Mutating a minibinder against an amidohydrolase-related protein

An arginine stands on a strand of the target, among leucine and isoleucine neighbours, where its long, charged side chain offers both a hydrocarbon surface and hydrogen bonds. The target is an amidohydrolase-related domain-containing protein from the FCB group, possibly a single domain of it, and the binder is a 66-residue miniprotein. All structures and changes in binding described here come from computation, not experiment.

Target sequence: MERYVKDHGVCGLRIQGRIIEMDPVDQPATTPLWKKAADLGITLDVNVSQDEYDAVAWRAREFPDLRIVLDYCGYVSPNLYPPEPTVDAVVRLADLPNVYTKLSFLGAAIAGGFPCADVHWMLRRVVDAFGAERCVFGTNSPTAQKLWTWS

Starting binder: PLRREFLSDDIILADFTDPDNPVEITDADLLEAKARGGELDAHAFLVDPEDPNRLVGPFKITIFFN

Modelled complex:
């Protein structure tokens, strides 16, 4: 992995969790991958829903210098029924200073001018908890690690 | 075969979509992925730190480029 970072400009990895029917992101066999990301100073994106937030928190404490980014805001969505428990759970992850979140679905709904009465309160809760500096706007692109300024 | 003279790497990248016919991810594949949009879907195998001839995996990953 060192060669890929040095020679090819690899800046991050995504690992897949149970949301796409993979094994848990924190299974012991993944420890060398988490440690490598931490040692190389590259970002680790995690594709997880609420059932793996505790796994993310555990790894975030194990590797406090590792930047961990939630894909899709941890699957916080206006389509949850009810959405409040999941919003509360993702907000608790913001207590970990090395946990970041993409705002892809929520941010796209706001930026695209969709009717978003049910989205604004979720986005407000998440941004207030993480702070703008730990929120990433955009899609799956590596350039999505650049933060948009709120204006 | 996934094991080659690059055992100095602790993470090995391959396309393991067909487990019977794994395809090694080359430097040319990394360069092309970087040029096309900065993402590469792959499988990662980790070298066992207690046994350098043993691989653990596959882990489905995406690689991001600057």
């Amino acid at each position: 992995m060192e060669r890929y970072v040095k020679d090819h400009g690899v800046c991050g990895l995504r690992i897949q969790g149970r949301i796409i029917e993979m094994d848990p992101v924190d299974q012991p066999a993944t420890t060398p991958l988490w440690k490598k990301a931490a040692d190389l100073g590259i970002t680790l994106d995690v594709n997880v829903s609420q059932d793996e937030y505790d796994a993310v928190a555990w790894r975030a404490r194990e590797f406090p210098d590792l930047r961990i980014v939630l894909d899709y805001c941890g699957y916080v969505s206006p389509n949850l029924y009810p959405p409040e428990p999941t919003v509360d759970a993702v907000v608790r992850l913001a207590d970990l200073p090395n946990v970041y979140t993409k705002l892809s679905f929520l941010g796209a709904a706001i930026a695209g001018g969709f009717p978003c009465a049910d989205v604004h309160w979720m986005l407000r809760r998440v941004v207030d908890a993480f702070g703008a500096e730990r929120c990433v706007f955009g899609t799956n692109s590596p350039t999505a690690q650049k933060l948009w300024t709120w204006s | 075969p996934l094991r080659r003279e690059f055992l100095s790497d602790d993470i090995i990248l391959a396309d393991f979509t067909d487990p019977d016919n794994p395809v090694e991810i080359t430097d040319a594949d990394l360069l092309e992925a970087k040029a096309r949009g900065g993402e590469l879907d792959a499988h990662a195998f980790l070298v066992d730190p207690e046994d350098p001839n043993r691989l653990v995996g596959p882990f489905k990953i995406t690689i991001f480029f600057n």

That arginine is Arg14. The binder's last strand pairs with the target's backbone here, while binder Phe64 lies against target Gly12, Leu13, Arg14 and Asp45. On one side, the binder's helix meets target Tyr4 and His8. On the other, its loops reach a target helix carrying Ala29, Thr30, Pro32 and Leu33. Mutations are always in the binder, and each variant is built on and compared with the baseline, the best design so far.

With p.Glu32Ala/p.Lys60Tyr, predicted binding is essentially unchanged. Binder position 32 makes no steady contact as either residue. Lys60 rests against target Gln16 and Met22, whereas tyrosine keeps only Met22, so the ring seems to offer no advantage. The baseline stays.

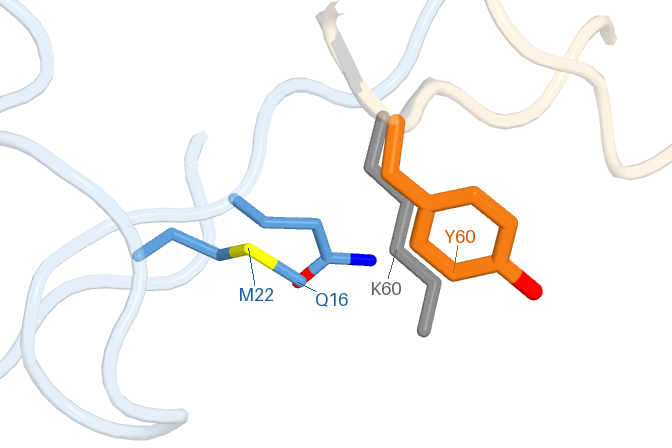
The p.Lys60Tyr mutation beside target Gln16 and Met22, with the old side chain in gray, the new one in orange and target residues in blue. Each close-up shows one of several predicted models, with close polar atoms joined by dashes; the discussion ignores those that don't recur across predictions.

The variant p.Leu13Ile/p.Leu46Phe is predicted to bind better. Binder Ile13 touches target Tyr4 just as leucine does. In the loop, Leu46 meets target Pro32 and Leu33, while phenylalanine covers Ala29, Thr30 and Leu33. A broad ring plausibly suits the small side chains on this helix, though the two mutations are not tested separately. Both enter the baseline.

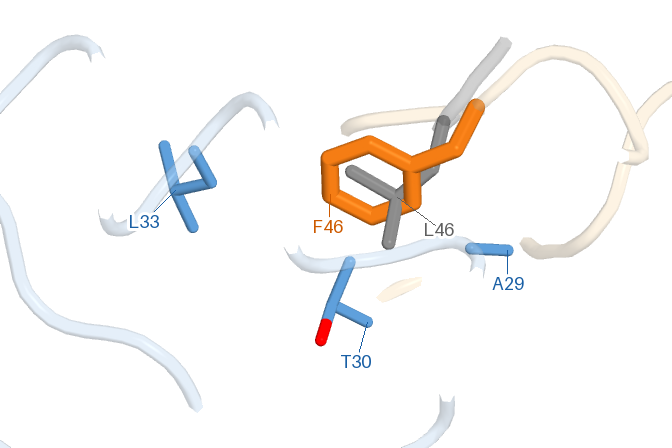
The p.Leu46Phe mutation with target Ala29, Thr30 and Leu33, the old binder laid onto the new pose.

Predicted binding is worse for p.Glu39Gln/p.Val56Ile. Binder position 39 only grazes target Asn140 either way, and position 56 stays on Ala29. Nearby binder contacts shift, with Phe59 leaving target Ile15 and Asp23 and gaining Ala29, but no clear cause emerges. Neither mutation is kept.

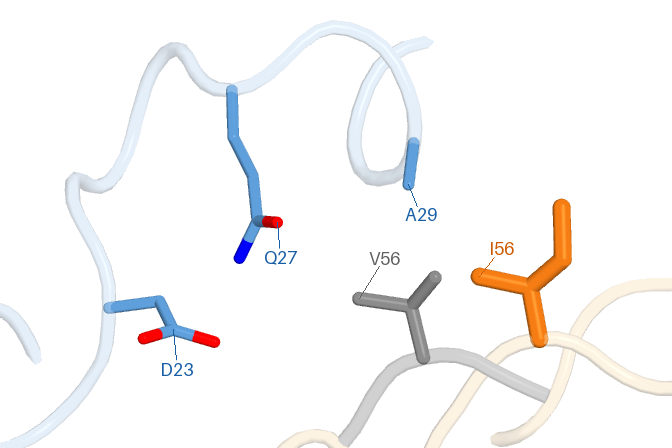
The p.Val56Ile mutation near target Asp23, Gln27 and Ala29.

The pair p.Ile61Tyr/p.Phe65Trp is predicted to bind far worse, and the complex cannot be modelled reliably. In the baseline, Ile61 brushes target Arg14 and Ile15, and Phe65 sits on His8 and Val10. Both replacements enlarge side chains on the pairing strand, so crowding is a possible explanation.

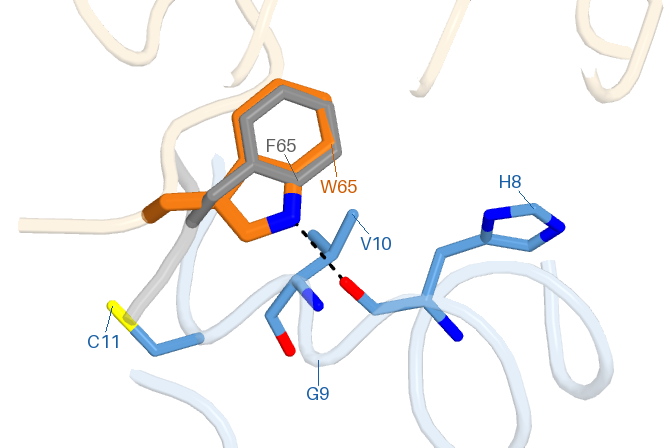
The p.Phe65Trp mutation with target His8, Gly9, Val10 and Cys11.

For p.Ile11Phe/p.Phe59His, the prediction is better binding. Binder Ile11 touches target Pro32 and Leu33, and phenylalanine extends that coverage to Met1 and Lys36. Binder Phe59 lies against target Ile15, Asp23, Gln27 and Thr30, whereas histidine packs on Ile15 and Met22 and hydrogen-bonds to the backbone of Gln16. More nonpolar coverage and a ring able to bond in a partly polar spot could each contribute. This becomes the baseline.

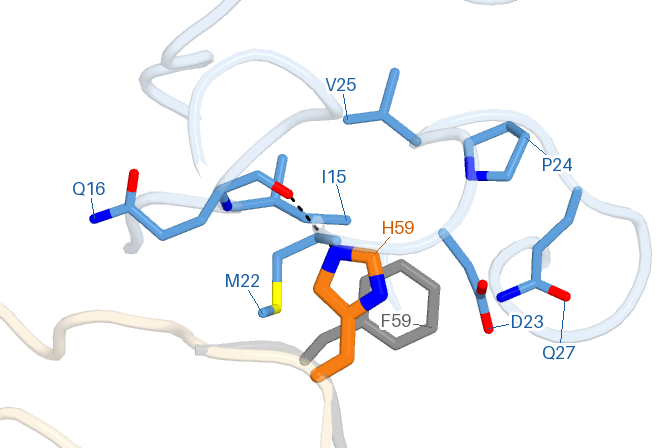
The p.Phe59His mutation among target Ile15, Gln16, Met22, Asp23, Pro24, Val25 and Gln27.

Introducing p.Ile61Glu/p.Thr62Asp makes predicted binding far worse, with no dependable placement of the binder. Baseline Thr62 pairs with the backbone of target Arg14 and packs against that residue, while Ile61 lies close to target Ile15 and Leu33. Acids near an arginine may look attractive, but they replace branched residues that favor strands and put charge beside a nonpolar surface.

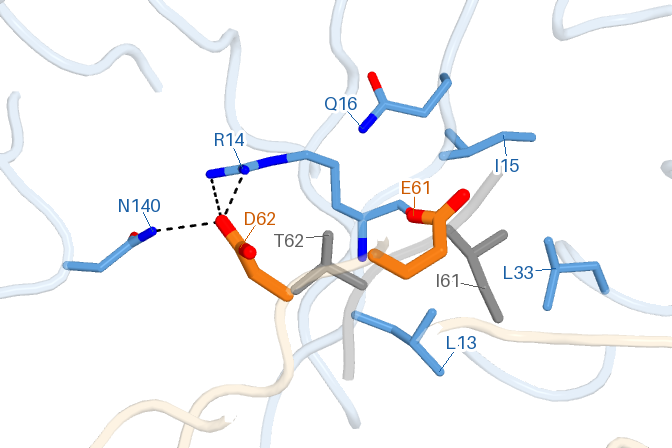
The p.Ile61Glu/p.Thr62Asp mutations with target Leu13, Arg14, Ile15, Gln16, Leu33 and Asn140.

The variant p.Phe46Leu/p.Val47Phe is also expected to bind far worse. Binder Leu46 keeps target Ala29 and Thr30 but loses Leu33, and Phe47 skims Ala29 no more usefully than valine. Moving the ring one position along apparently cannot replace its coverage of the helix.

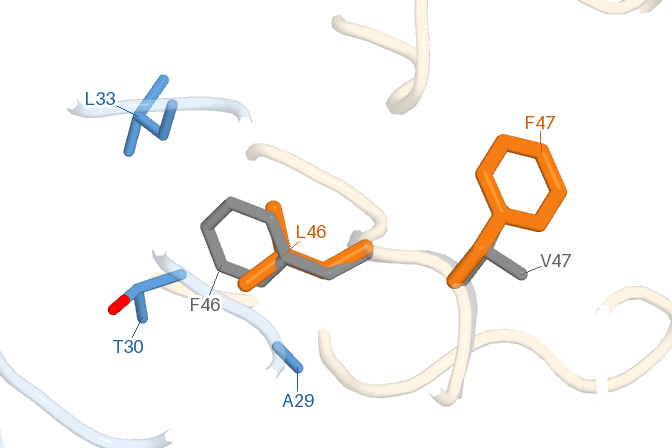
The p.Phe46Leu/p.Val47Phe mutations beside target Ala29, Thr30 and Leu33.

With p.His43Tyr/p.Val47Pro, the binder is predicted to bind better. Position 43 has no stable target contact before or after, and proline, like valine, only grazes target Ala29. The contacts do not explain the gain, although proline might stiffen the loop that carries binder Phe46. Both mutations are carried forward.

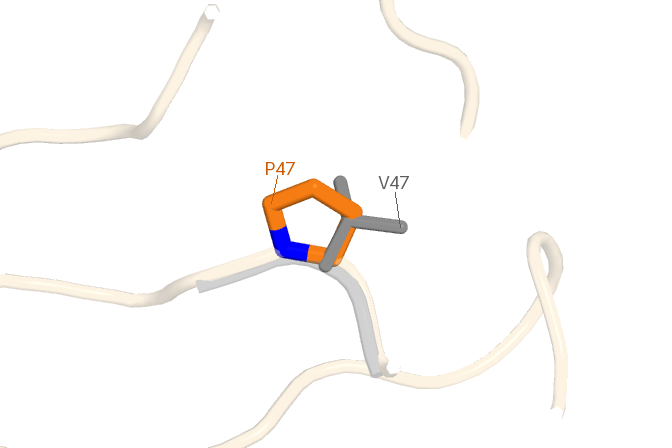
The p.Val47Pro mutation, with no target residue close enough to be drawn.

Much worse binding is predicted for p.Phe46Ser/p.Ile61Lys, and the docking is uncertain. Serine is too small to span target Ala29, Thr30 and Leu33 as phenylalanine does, and lysine brings positive charge near target Arg14 and Ile15. Either could be responsible.

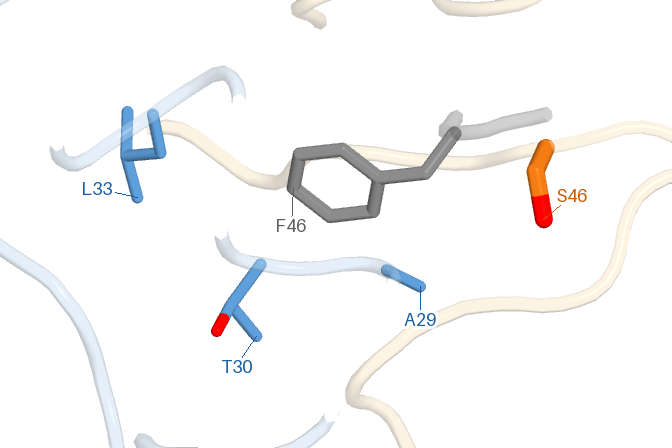
The p.Phe46Ser mutation with target Ala29, Thr30 and Leu33.

The pair p.Glu39Asn/p.Val56Tyr leaves predicted binding about level. Binder position 39 gives up a marginal touch on target Arg14. Tyr56 keeps valine's contact with target Ala29 and adds hydrogen bonds to Asp23 and Gln27. Such bonds may gain little if they merely replace bonds to water, and the baseline stands.

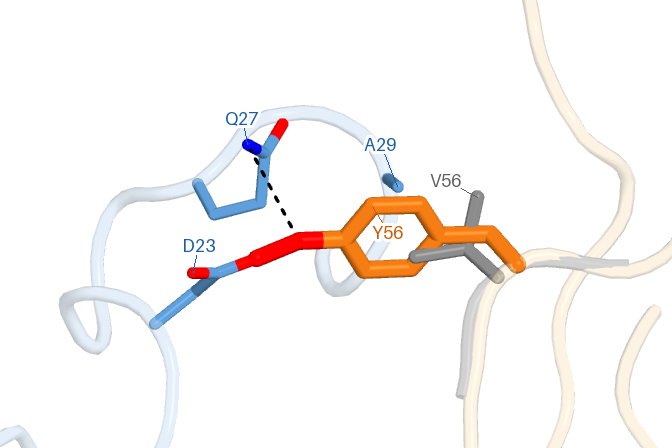
The p.Val56Tyr mutation with target Asp23, Gln27 and Ala29.

The variant p.Phe64Tyr/p.Asn66Thr is predicted to bind worse. Binder Tyr64 preserves phenylalanine's packing and adds a hydrogen bond to target Arg14. Thr66 keeps the backbone pairing with target Gly9, bonds to it further and touches Cys11. These added contacts do not account for the decline.

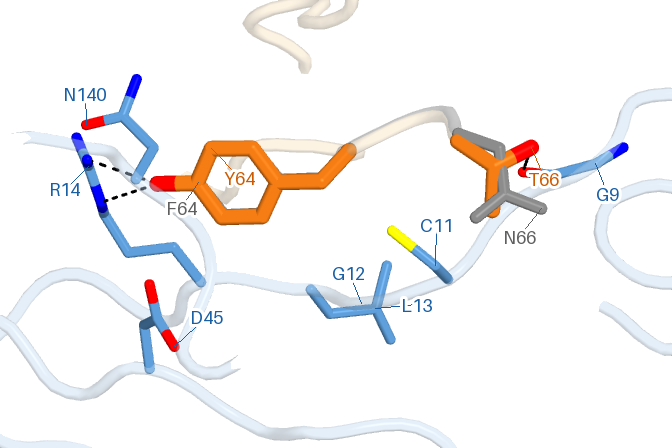
The p.Phe64Tyr/p.Asn66Thr mutations with target Gly9, Cys11, Gly12, Leu13, Arg14, Asp45 and Asn140.

Under p.Glu39Ala/p.Phe46Asp, predicted binding is far worse and no trustworthy arrangement is found. Binder Glu39 has only a glancing contact with target Arg14 to lose. The likelier cause is at position 46, where a short, charged side chain replaces the ring covering target Ala29, Thr30 and Leu33.

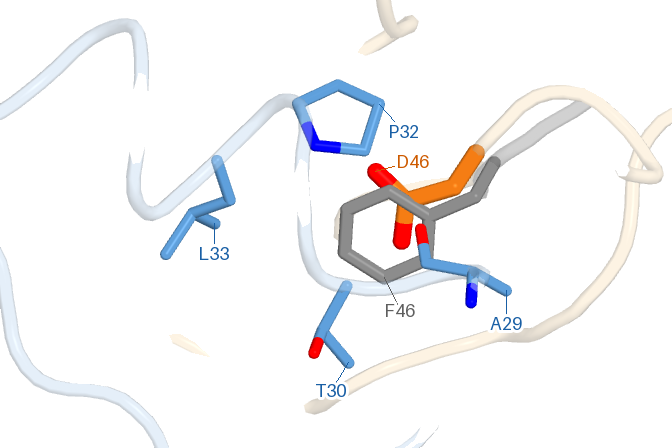
The p.Phe46Asp mutation with target Ala29, Thr30, Pro32 and Leu33.

The combination p.Phe46Leu/p.Thr62Trp is modelled as binding far worse. This time binder Leu46 holds target Thr30 and Leu33 but misses Ala29. Trp62 stays paired with target Arg14 and reaches Gln16, while binder His59 loses its packing on target Ile15 and its bond to Gln16. Leucine again covers less of the helix, and tryptophan may also unsettle the strand.

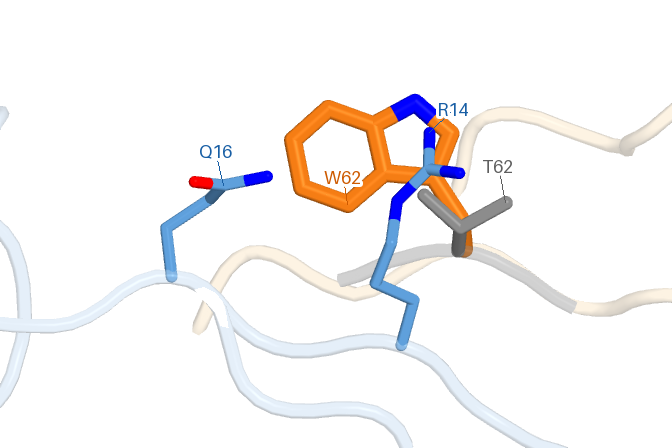
The p.Thr62Trp mutation beside target Arg14 and Gln16.

For p.Phe46Tyr/p.Lys60Met, predicted binding is worse. Binder Tyr46 touches the same target residues as phenylalanine, and Met60 retains target Gln16 and Met22 while adding Ile20. The contacts show no obvious defect, though a hydroxyl may be costly against the largely nonpolar helix face.

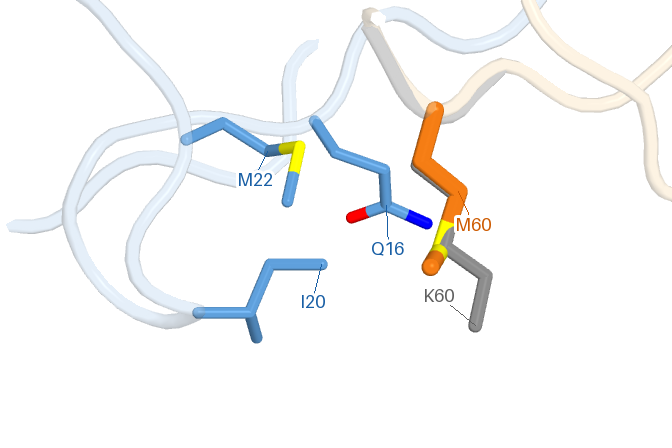
The p.Lys60Met mutation with target Gln16, Ile20 and Met22.

The variant p.Ile61Leu/p.Phe64Arg is predicted to bind far worse. Binder Leu61 packs against target Leu13, Ile15 and Leu33, more closely than isoleucine does. Arg64 forms a salt bridge with target Asp45 and a hydrogen bond to Thr43, but loses the ring's packing on Leu13 and Arg14 and sits near Arg14's like charge. Repulsion and lost packing probably outweigh the new bonds.

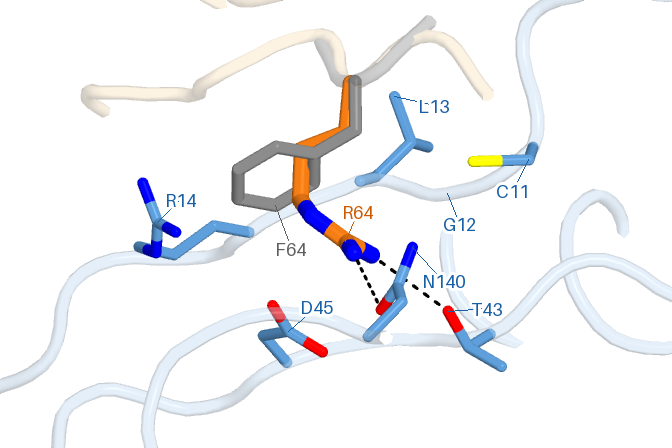
The p.Phe64Arg mutation with target Cys11, Gly12, Leu13, Arg14, Thr43, Asp45 and Asn140.

With p.Ile25Leu/p.Phe64Tyr, the prediction is worse binding. Binder position 25 remains peripheral, brushing target Tyr4 and now Arg3. Tyr64 again keeps the ring's contacts and bonds to target Arg14, also touching Pro142. Since both variants containing Tyr64 decline, its hydroxyl is the natural suspect, perhaps because shedding water costs more than the bond returns.

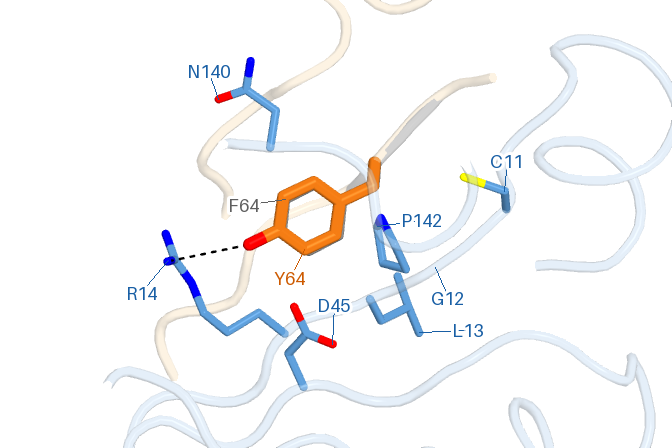
The p.Phe64Tyr mutation with target Cys11, Gly12, Leu13, Arg14, Asp45, Asn140 and Pro142.

Far worse binding is computed for p.His59Tyr/p.Ile61Asp, without a reliable model of the complex. Tyrosine replaces the histidine that bonds to target Gln16, and aspartate puts charge near target Ile15 and Leu33. Every variant replacing binder Ile61 fares much worse in the predictions, so it may support the binder's strand despite its light target contact.

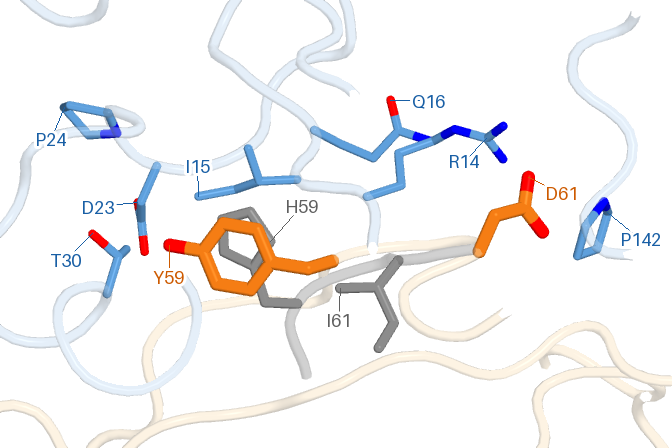
The p.His59Tyr/p.Ile61Asp mutations with target Arg14, Ile15, Gln16, Asp23, Pro24, Thr30 and Pro142.

The conservative pair p.Leu30Ile/p.Lys34Arg is predicted to bind worse. Binder Ile30 keeps target Tyr4 and His8, and Arg34 keeps lysine's bond to the His8 backbone while adding packing there. However, binder Ile63 loses target Tyr4 and binder Phe65 loses His8, suggesting that the altered helix disturbs its neighbours.

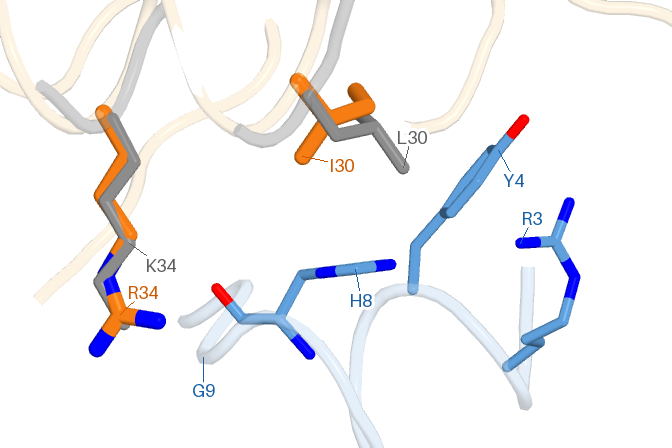
The p.Leu30Ile/p.Lys34Arg mutations with target Arg3, Tyr4, His8 and Gly9.

The best design overall carries p.Ile11Phe/p.Leu13Ile/p.His43Tyr/p.Leu46Phe/p.Val47Pro/p.Phe59His. It is predicted to bind far better than the starting binder, and its interface is modelled with confidence.

Final binder: PLRREFLSDDFIIADFTDPDNPVEITDADLLEAKARGGELDAYAFFPDPEDPNRLVGPHKITIFFN

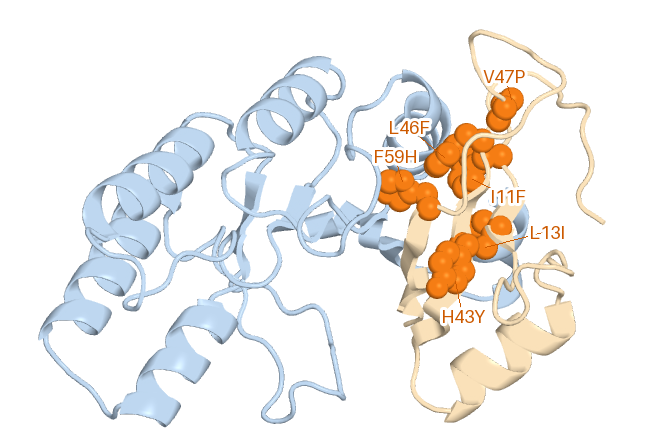
The whole final complex, with the target in pale blue, the binder in pale orange and side chains that differ from the start as orange spheres.

For this target, the predictions favor a strand that pairs through binder positions 60, 62, 64 and 66 with the target backbone from Gly9 to Gln16. Along it they favor branched Ile61 and Thr62, phenylalanine at 64 against target Arg14, and Phe65 against target His8 and Val10. Binder position 59 suits a compact ring that can bond to the target's Gln16 backbone. Phenylalanines at binder positions 11 and 46 cover the target helix around Leu33, with proline accepted at 47. On the other side, binder Leu30 and Lys34 hold target His8, and binder Asp27 forms a salt bridge with target Arg3.

The predictions disfavor charge at binder positions 46, 61 and 64, smaller residues at 46, tyrosine in place of Phe46 or Phe64, and extra bulk at 61, 62 or 65. Because the mutations come in pairs, these preferences are inferences, strongest where several variants agree. Added hydrogen bonds alone are a poor guide here, and nonpolar coverage around an undisturbed strand is what the predictions most consistently support.